# Designing a minibinder for a DUF995 domain-containing protein

A phenylalanine set among the leucines of a helix is the most distinctive residue of this site. The target is a DUF995 domain-containing protein from Gammaproteobacteria, possibly just one domain of it. All structures and outcomes here are computational predictions, and no effect on binding has been measured experimentally.

Target sequence: MKKHTSRSMSGILLTALLSQFHALAEESVAGAERLGSDAIVRAFADVRDDAQVQDTAGTSAVNYWYADGRFTNRWTNTSGTGEVGGRWRVANDERCTTILSGLPSRQGKEICAPIYRRGETYLSLNPDGSIHGIHRLTPLTQQQ

Starting binder, 80 residues: PSLPDLLRRAVDAHEAFMANPTPRNRRRAQRALRAALRAFRARRDSIRAAGDPGLRKMDPYLTTVISILEGQLAETKRGE

Modelled complex:
């Protein structure tokens, strides 16, 4: 047993589970297809995007990605709702976004990261390789 | 803070309370445990709503963490 001020069994279990977090997160994306530049353009040009943001606030969002390089975002979480707008482009097998309104702390900084696809879902990553969002894309139909 | 950060803060605060069960340490443990629970529940809800089979594999891990954190929070309420 541990020293006189021994740790509870539940604390030991949580510490062990903490060490597993990143490995399980990596395993959860294993086998998803990384999209090249052309595939990213085709997937995101003129779509509605229903996204689950992998943050600690449980943010969900509806994005509209337009072929002309604009995007809009309306997000909701436990703190409220808001709107973000900006531009996107594709370079070097990554989707790059620049926020221009709605999030002053991040505005003007271009961030690029890979996009993966698995079945009917798309996964966007943060630059550090962690998952940013889980997306379901619906084309904005123009061929009726 | 990230999910690992919140979990570590909760573990540390709960251990401090168990080692020295003052009212201050009880409040600190409860605050940290509630913050971690909110975040882990939000992540589990997000994964369930998204429906991606690969990410859904994290559900048992998240559920286990949530269950243990709930038990720790219940422990902090005894003797209030």

Binder helices 1 and 3 lie against the target helix bearing Leu13, Leu14, Leu17, Leu18 and Phe21. Binder helix 2 and the following loop meet a more polar region around target Gln52, Gln54 and Arg118. Each mutant is compared with the parent sequence, meaning the best design so far. Replacements always refer to the binder.

## Mutant 1

p.Pro4Glu + p.Arg41Glu + p.Lys57Arg ranks far lower than the parent sequence. In helix 1, Pro4 rests on target Phe21, whereas Glu4 touches target Leu18 and hydrogen-bonds to His22. Binder Arg8 loses its contact with Leu18. Positions 41 and 57 have no consistent target contact before or after, and the contacts do not clearly explain so large a drop.

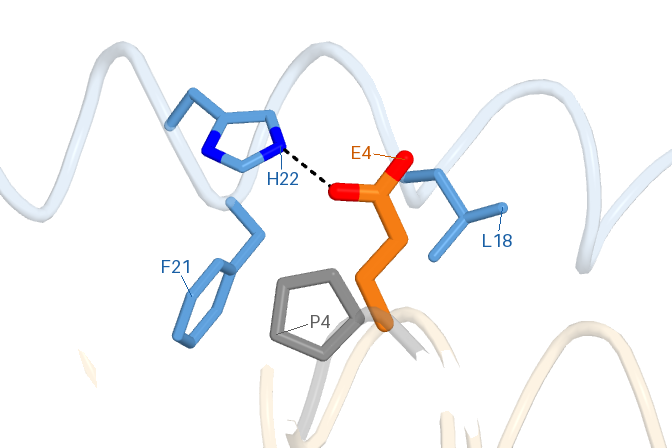
p.Pro4Glu near target Leu18, Phe21 and His22, with the old side chain gray, the new one orange and target residues blue. Here and below, any dashes link polar atoms that lie close in one sampled model; the text goes by what most predictions agree on, which may be fewer bonds.

## Mutant 2

With p.Ser46Leu + p.Leu55Trp + p.Met58Leu, the design ranks much lower, and no reliable binding arrangement emerges. Leucine cannot reproduce the hydrogen bond from Ser46 to target Gln54. Tryptophan may be too bulky where loop residue Leu55 meets target Ile131 and Ile134, and branched leucine may fit target Phe21 less well than flexible Met58.

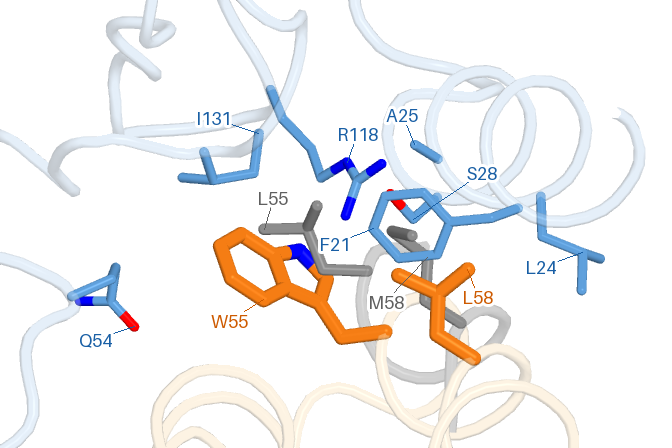
p.Leu55Trp and p.Met58Leu with target residues including Phe21, Arg118 and Ile131.

## Mutant 3

p.Leu7Val + p.Glu15Arg + p.Leu69Tyr ranks far lower, with the binder's placement uncertain. Valine shortens a side chain that reaches target Leu14 and Leu18, while Tyr69 enlarges another neighbor of Leu14. Glu15 forms a salt bridge with target Arg7, so reversing its charge could turn attraction into repulsion.

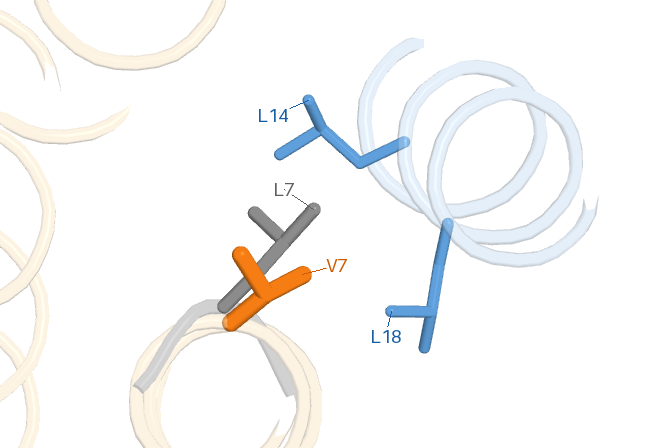
p.Leu7Val overlaid on the parent's pose, beside target Leu14 and Leu18.

## Mutant 4

The combination p.Leu7Ile + p.Val11Pro + p.Glu75Gln ranks well below the parent sequence. Ile7 and Pro11 both keep contact with target Leu14, and Gln75 gives up only a marginal brush with target Ser10. Proline lacks the backbone NH that a helix needs, however. Distortion of helix 1 might explain why binder Pro4 and Arg8 let go of target Phe21 and Leu18.

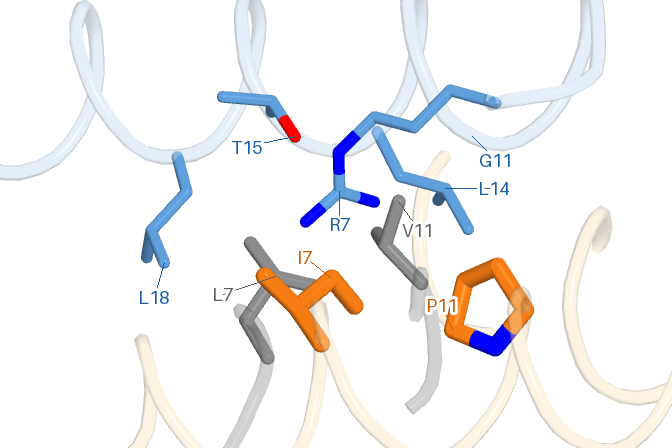
p.Leu7Ile and p.Val11Pro facing target Leu14, Thr15 and Leu18.

## Mutant 5

p.Ile47Glu + p.Ala50Val + p.Gly51Ser ranks much lower. Ala50, at the end of helix 2, nestles against target Gln52 and Ile134 and makes a backbone hydrogen bond to Arg136. In the mutant the binder shifts: Val50 and Ser51 bond through their backbones to target Gln54, and Glu47 only grazes target Ser28. The larger residues may disturb the turn into the loop.

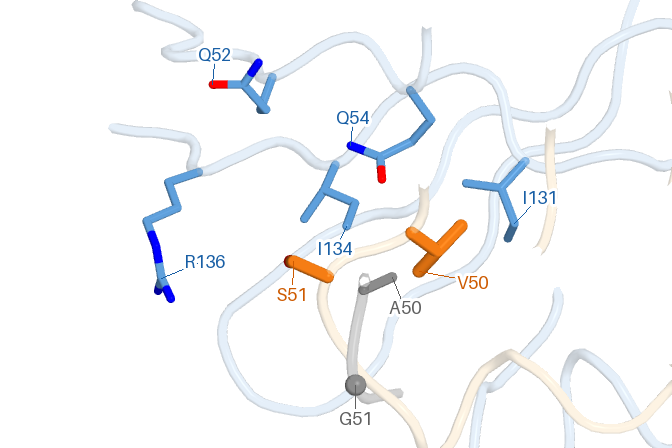
p.Ala50Val and p.Gly51Ser near target Gln52, Gln54, Ile134 and Arg136.

## Mutant 6

For p.Leu7Phe + p.Gly54Gln + p.Ile68Tyr, the rank is far lower. Leu7 and Ile68 originally share target Leu14, but the mutant docks differently, with Phe7 on target Ala45, Asp46 and Ala67, and Tyr68 on target Arg42. Binder Gln54 remains peripheral. The added rings may crowd the original helix contact.

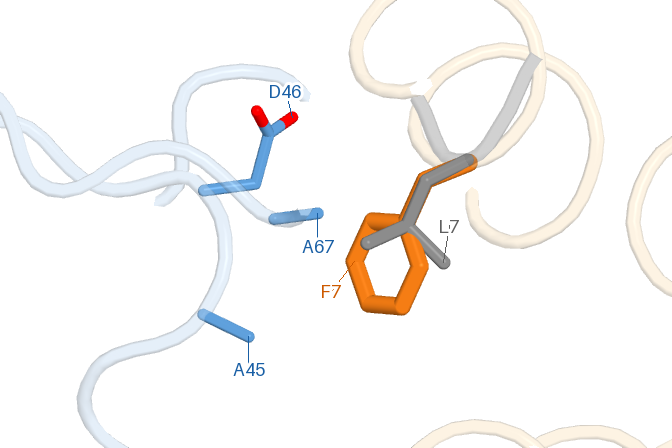
p.Leu7Phe with the old binder overlaid on the new pose, near target Ala45, Asp46 and Ala67.

## Mutant 7

p.Pro4Val + p.Glu15Gln + p.Leu69Tyr also ranks far lower and yields no dependable complex. Valine replaces the proline touching target Phe21, and neutral glutamine cannot form the salt bridge to target Arg7. As in mutant 3, Glu15 is lost while Tyr69 is added beside target Leu14, so their effects cannot be separated.

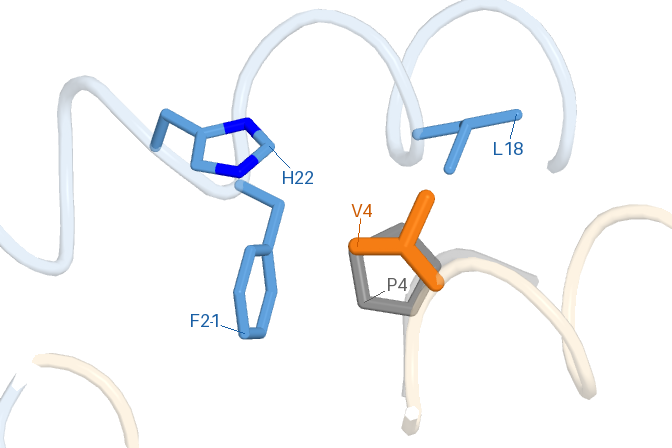
p.Pro4Val overlaid on the parent's pose, near target Leu18, Phe21 and His22.

## Mutant 8

Introducing p.Glu15Lys + p.Arg43Tyr + p.Met58Gln gives a much lower rank, and the model cannot place the binder with confidence. Lys15 brings positive charge toward target Arg7, and Gln58 puts a polar group where methionine meets target Phe21. In helix 2, a rigid tyrosine probably cannot copy the hydrogen bond from Arg43 to the backbone of target Gln54.

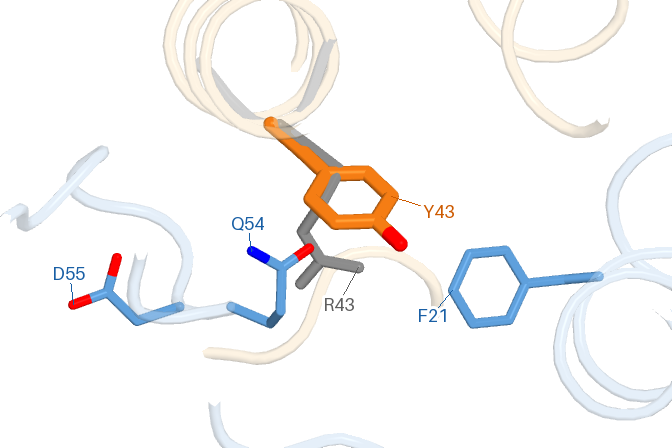
p.Arg43Tyr overlaid on the parent's pose, with target Phe21, Gln54 and Asp55.

## Mutant 9

p.Tyr61Phe + p.Ile68Val + p.Leu69Lys, all in helix 3, ranks far below the parent sequence. Phe61 stays against target Phe21 and Leu24 but lacks the hydroxyl that bonds to the backbone of target Leu17. Smaller Val68 and charged Lys69 both lose target Leu14. The binder shifts and its Leu7 detaches too, suggesting that the helices depend on each other for their placement.

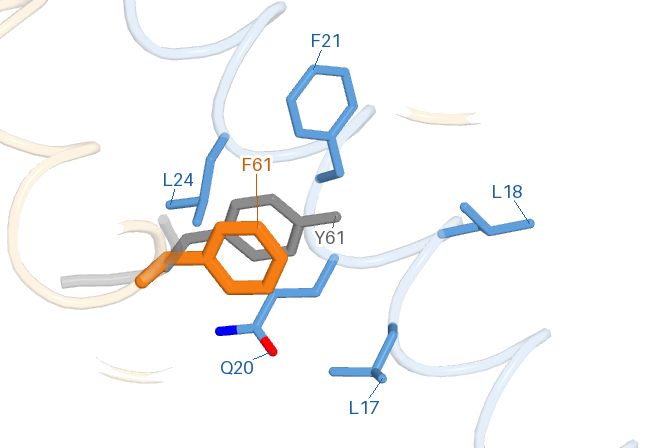
p.Tyr61Phe among target Leu17, Gln20, Phe21 and Leu24.

## Mutant 10

p.Val11Ile + p.Arg43His + p.Ala49Ser ranks much lower, leaving the docking unresolved. Ile11 adds a little bulk facing target Leu14, and Ser49 adds a hydroxyl beside target Gln52. Histidine is shorter than Arg43 and may not reach the backbone of target Gln54, a plausible but unproven cause.

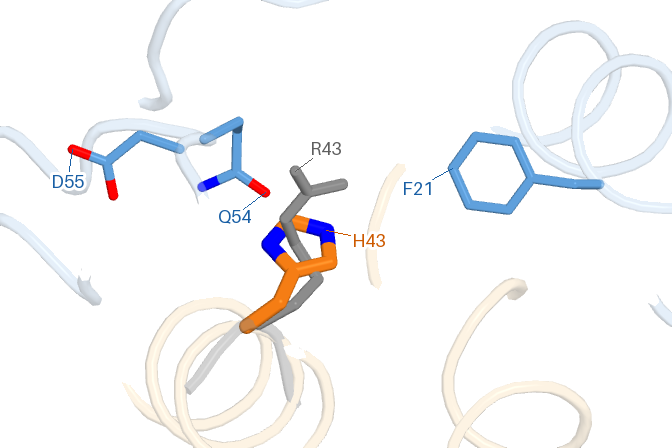
p.Arg43His overlaid on the parent's pose, with target Phe21, Gln54 and Asp55.

## Mutant 11

The mutant p.Ala42Met + p.Ala50Tyr + p.Ile68Thr ranks far lower. Met42 gains contact with target Ala57 and Gly58, and Tyr50 keeps the alanine's interactions while also leaning on target Arg136. Polar Thr68 retains target Ser10 and Leu14 but loses Leu13. These contacts hardly account for the result, and added contact does not guarantee a higher rank.

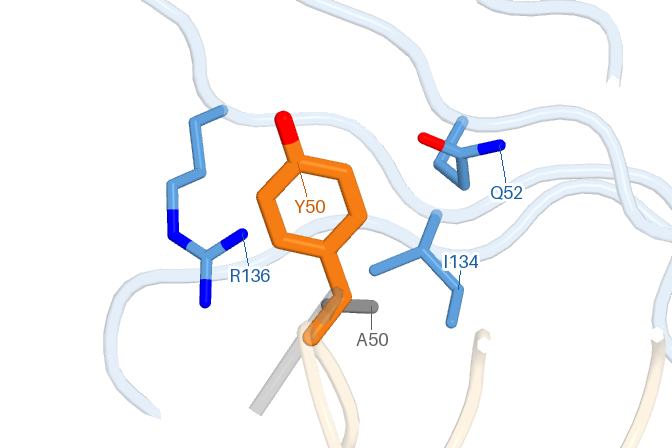
p.Ala50Tyr beside target Gln52, Ile134 and Arg136.

## Mutant 12

With p.Leu3Phe + p.Pro4Thr + p.Leu6Pro, the design ranks far lower and has no trustworthy placement. The original residues cover target Phe21 and Thr56, with Leu3 bridging the two. A larger ring, a polar threonine and a proline farther into helix 1 could each upset that fit.

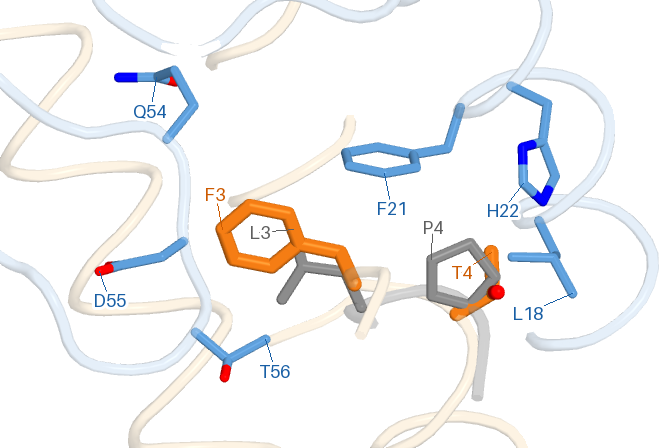
p.Pro4Thr and p.Leu3Phe near target Phe21, His22 and Thr56.

## Mutant 13

p.Leu3Asp + p.Leu6Asn + p.Tyr61Phe ranks much lower. Asp3 still touches target Phe21 but loses Thr56, which Asn6 only skims. Phe61 keeps its hydrophobic neighbors without the hydrogen bond to target Leu17, and binder Leu7 and Arg8 leave target Leu18. Polar side chains are probably poor substitutes for the leucines, although the missing hydroxyl may matter too.

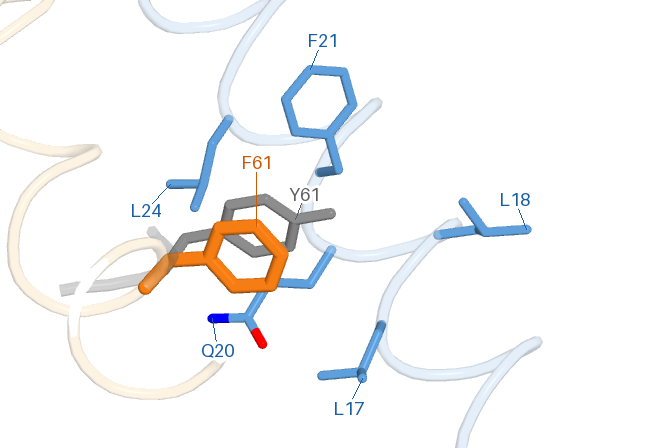
p.Tyr61Phe with target Leu17, Gln20, Phe21 and Leu24.

## Mutant 14

A far lower rank follows p.His14Ile + p.Tyr61Asn + p.Val65Gly, and no convincing complex forms. His14 lies at the interface edge, near target Ser8 and Ser10. The other replacements look more consequential: Asn61 removes the ring spanning target Leu17, Phe21 and Leu24, while Gly65 removes a side chain touching Leu17 and may loosen helix 3.

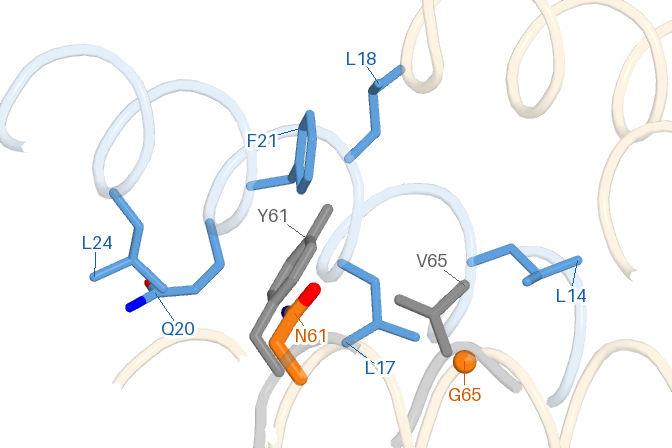
p.Tyr61Asn and p.Val65Gly facing target Leu17, Phe21 and Leu24.

## Mutant 15

p.Leu7Phe + p.Arg8Met + p.Gly54Glu ranks far lower, with the binding mode uncertain. Leu7 and Arg8 both contact target Leu18, so that patch is reshaped, and the binder's loop loses a flexible glycine. As in mutant 6, either the ring at position 7 or the loss of Gly54 could be responsible.

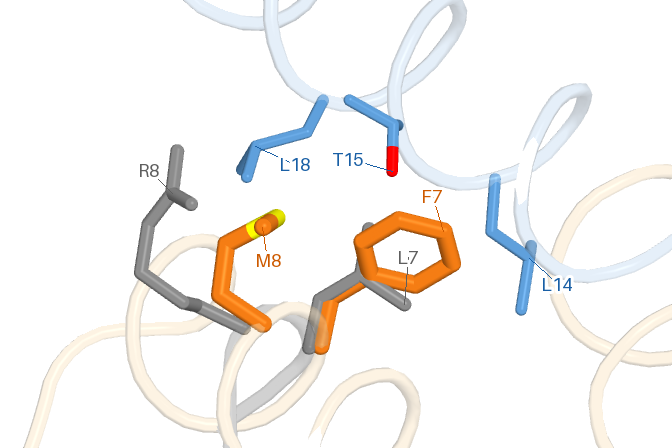
p.Leu7Phe and p.Arg8Met overlaid on the parent's pose, near target Leu14, Thr15 and Leu18.

## Mutant 16

p.Val11Ile + p.Ala39Glu + p.Arg56Glu ranks well below the parent sequence. Ile11 keeps the valine's contact with target Leu14, and binder position 56 stays off the interface. Glu39 scarcely reaches target Thr56, where alanine sits closely, and binder Leu6 and Arg43 lose target Thr56 and Gln54, respectively. A larger, charged residue at 39 may unsettle this region.

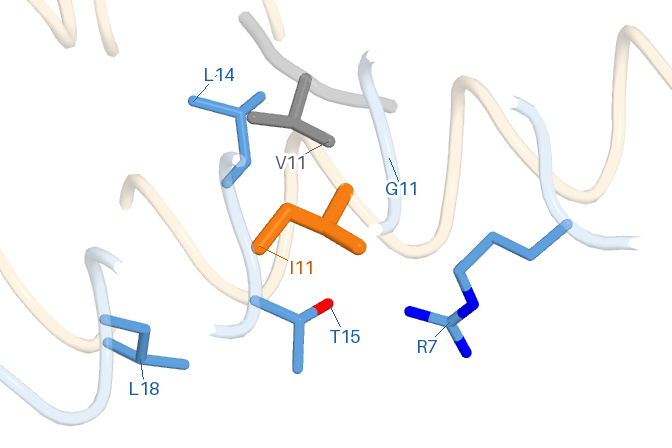
p.Val11Ile near target Gly11, Leu14 and Thr15.

## Mutant 17

p.Val11Phe + p.Ala49Arg + p.Lys77Arg ranks far higher and becomes the parent sequence. Val11 touches only target Leu14, whereas Phe11 spreads across Leu13, Leu14 and Leu17. Arg49 keeps the alanine's contact with target Gln52 and adds hydrogen bonds to Gln52, Ser60 and the backbone of Gly58. Arg77, like the lysine, makes no lasting contact.

Binder Arg43 also gains a bond to the backbone of target Asp55, though binder Ile68 loses target Ser10 and Leu14. A ring on the hydrophobic patch and a long hydrogen-bond donor on the polar one both make chemical sense, but neither is tested alone.

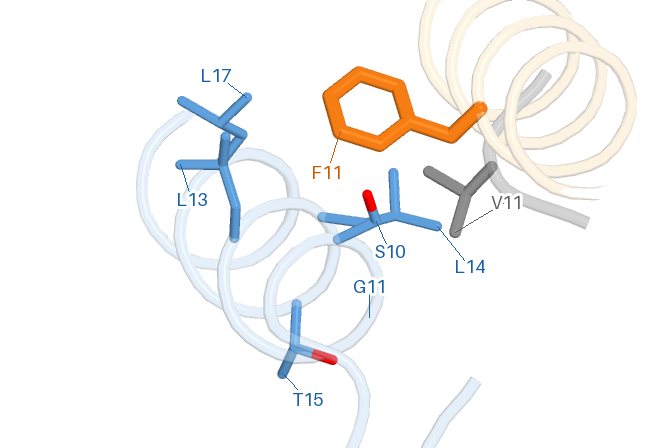
p.Val11Phe against target Leu13, Leu14 and Leu17.

## Mutant 18

Added to the new parent sequence, p.Pro4Glu + p.Gln30Arg + p.Pro60Ala ranks higher and is carried forward. Glu4 retains the proline's contact with target Phe21, adds Leu18 and hydrogen-bonds to His22. Positions 30 and 60 make no consistent target contact, but removing a proline may steady helix 3. Binder Lys57 now meets target Leu24, while binder Leu55 loses target Ile131.

Glu4 makes the same hydrogen bond in the far lower-ranked mutant 1, where it loses Phe21. Its value may therefore depend on the surrounding sequence, or the other replacements may drive both results.

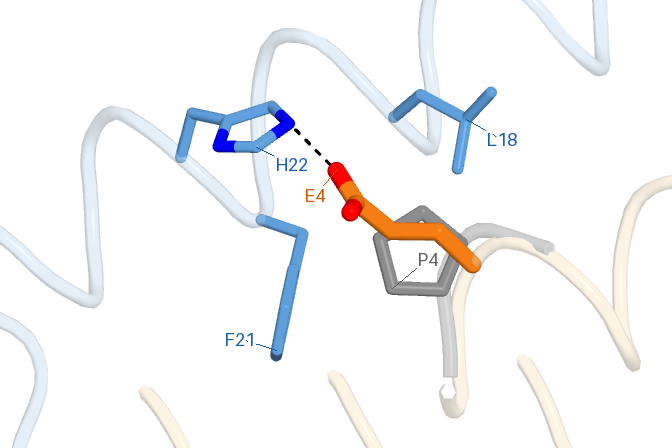
p.Pro4Glu beside target Leu18, Phe21 and His22.

## What the target wants from a binder

The best design is mutant 18, which combines p.Pro4Glu + p.Val11Phe + p.Gln30Arg + p.Ala49Arg + p.Pro60Ala + p.Lys77Arg. It ranks far higher than the start, and its predicted interface is confident.

Final sequence: PSLEDLLRRAFDAHEAFMANPTPRNRRRARRALRAALRAFRARRDSIRRAGDPGLRKMDAYLTTVISILEGQLAETRRGE

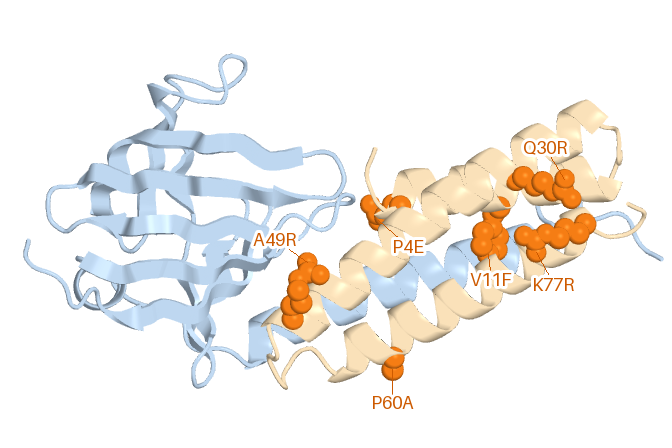
The final complex, with the target pale blue, the binder pale orange and side chains that differ from the start as orange spheres.

Because every mutant carries several replacements, preferences at single positions are inferences. Against the target helix, the predictions favor hydrophobic cover from binder Leu3, Leu7, Phe11, Met58 and Ile68. Binder Tyr61 supplies both a ring for target Phe21 and a hydroxyl for the Leu17 backbone. At the edges, binder Glu4 and Glu15 accept hydrogen bonds from target His22 and Ser8.

On the polar side, the predictions favor long donors at binder Arg43 and Arg49, a small hydroxyl at Ser46, and an acid at Asp52 to pair with target Arg118. Binder Leu6 and Ala39 provide a nonpolar surface for target Thr56, while compact Ala50 and Gly51 bond through their backbones to target Arg136.

The predictions argue against new prolines in helix 1, aromatic rings at binder positions 7 and 69, positive charge at 15, and replacing Arg43 or Tyr61. They also disfavor smaller or more polar residues at binder positions 3, 6 and 68.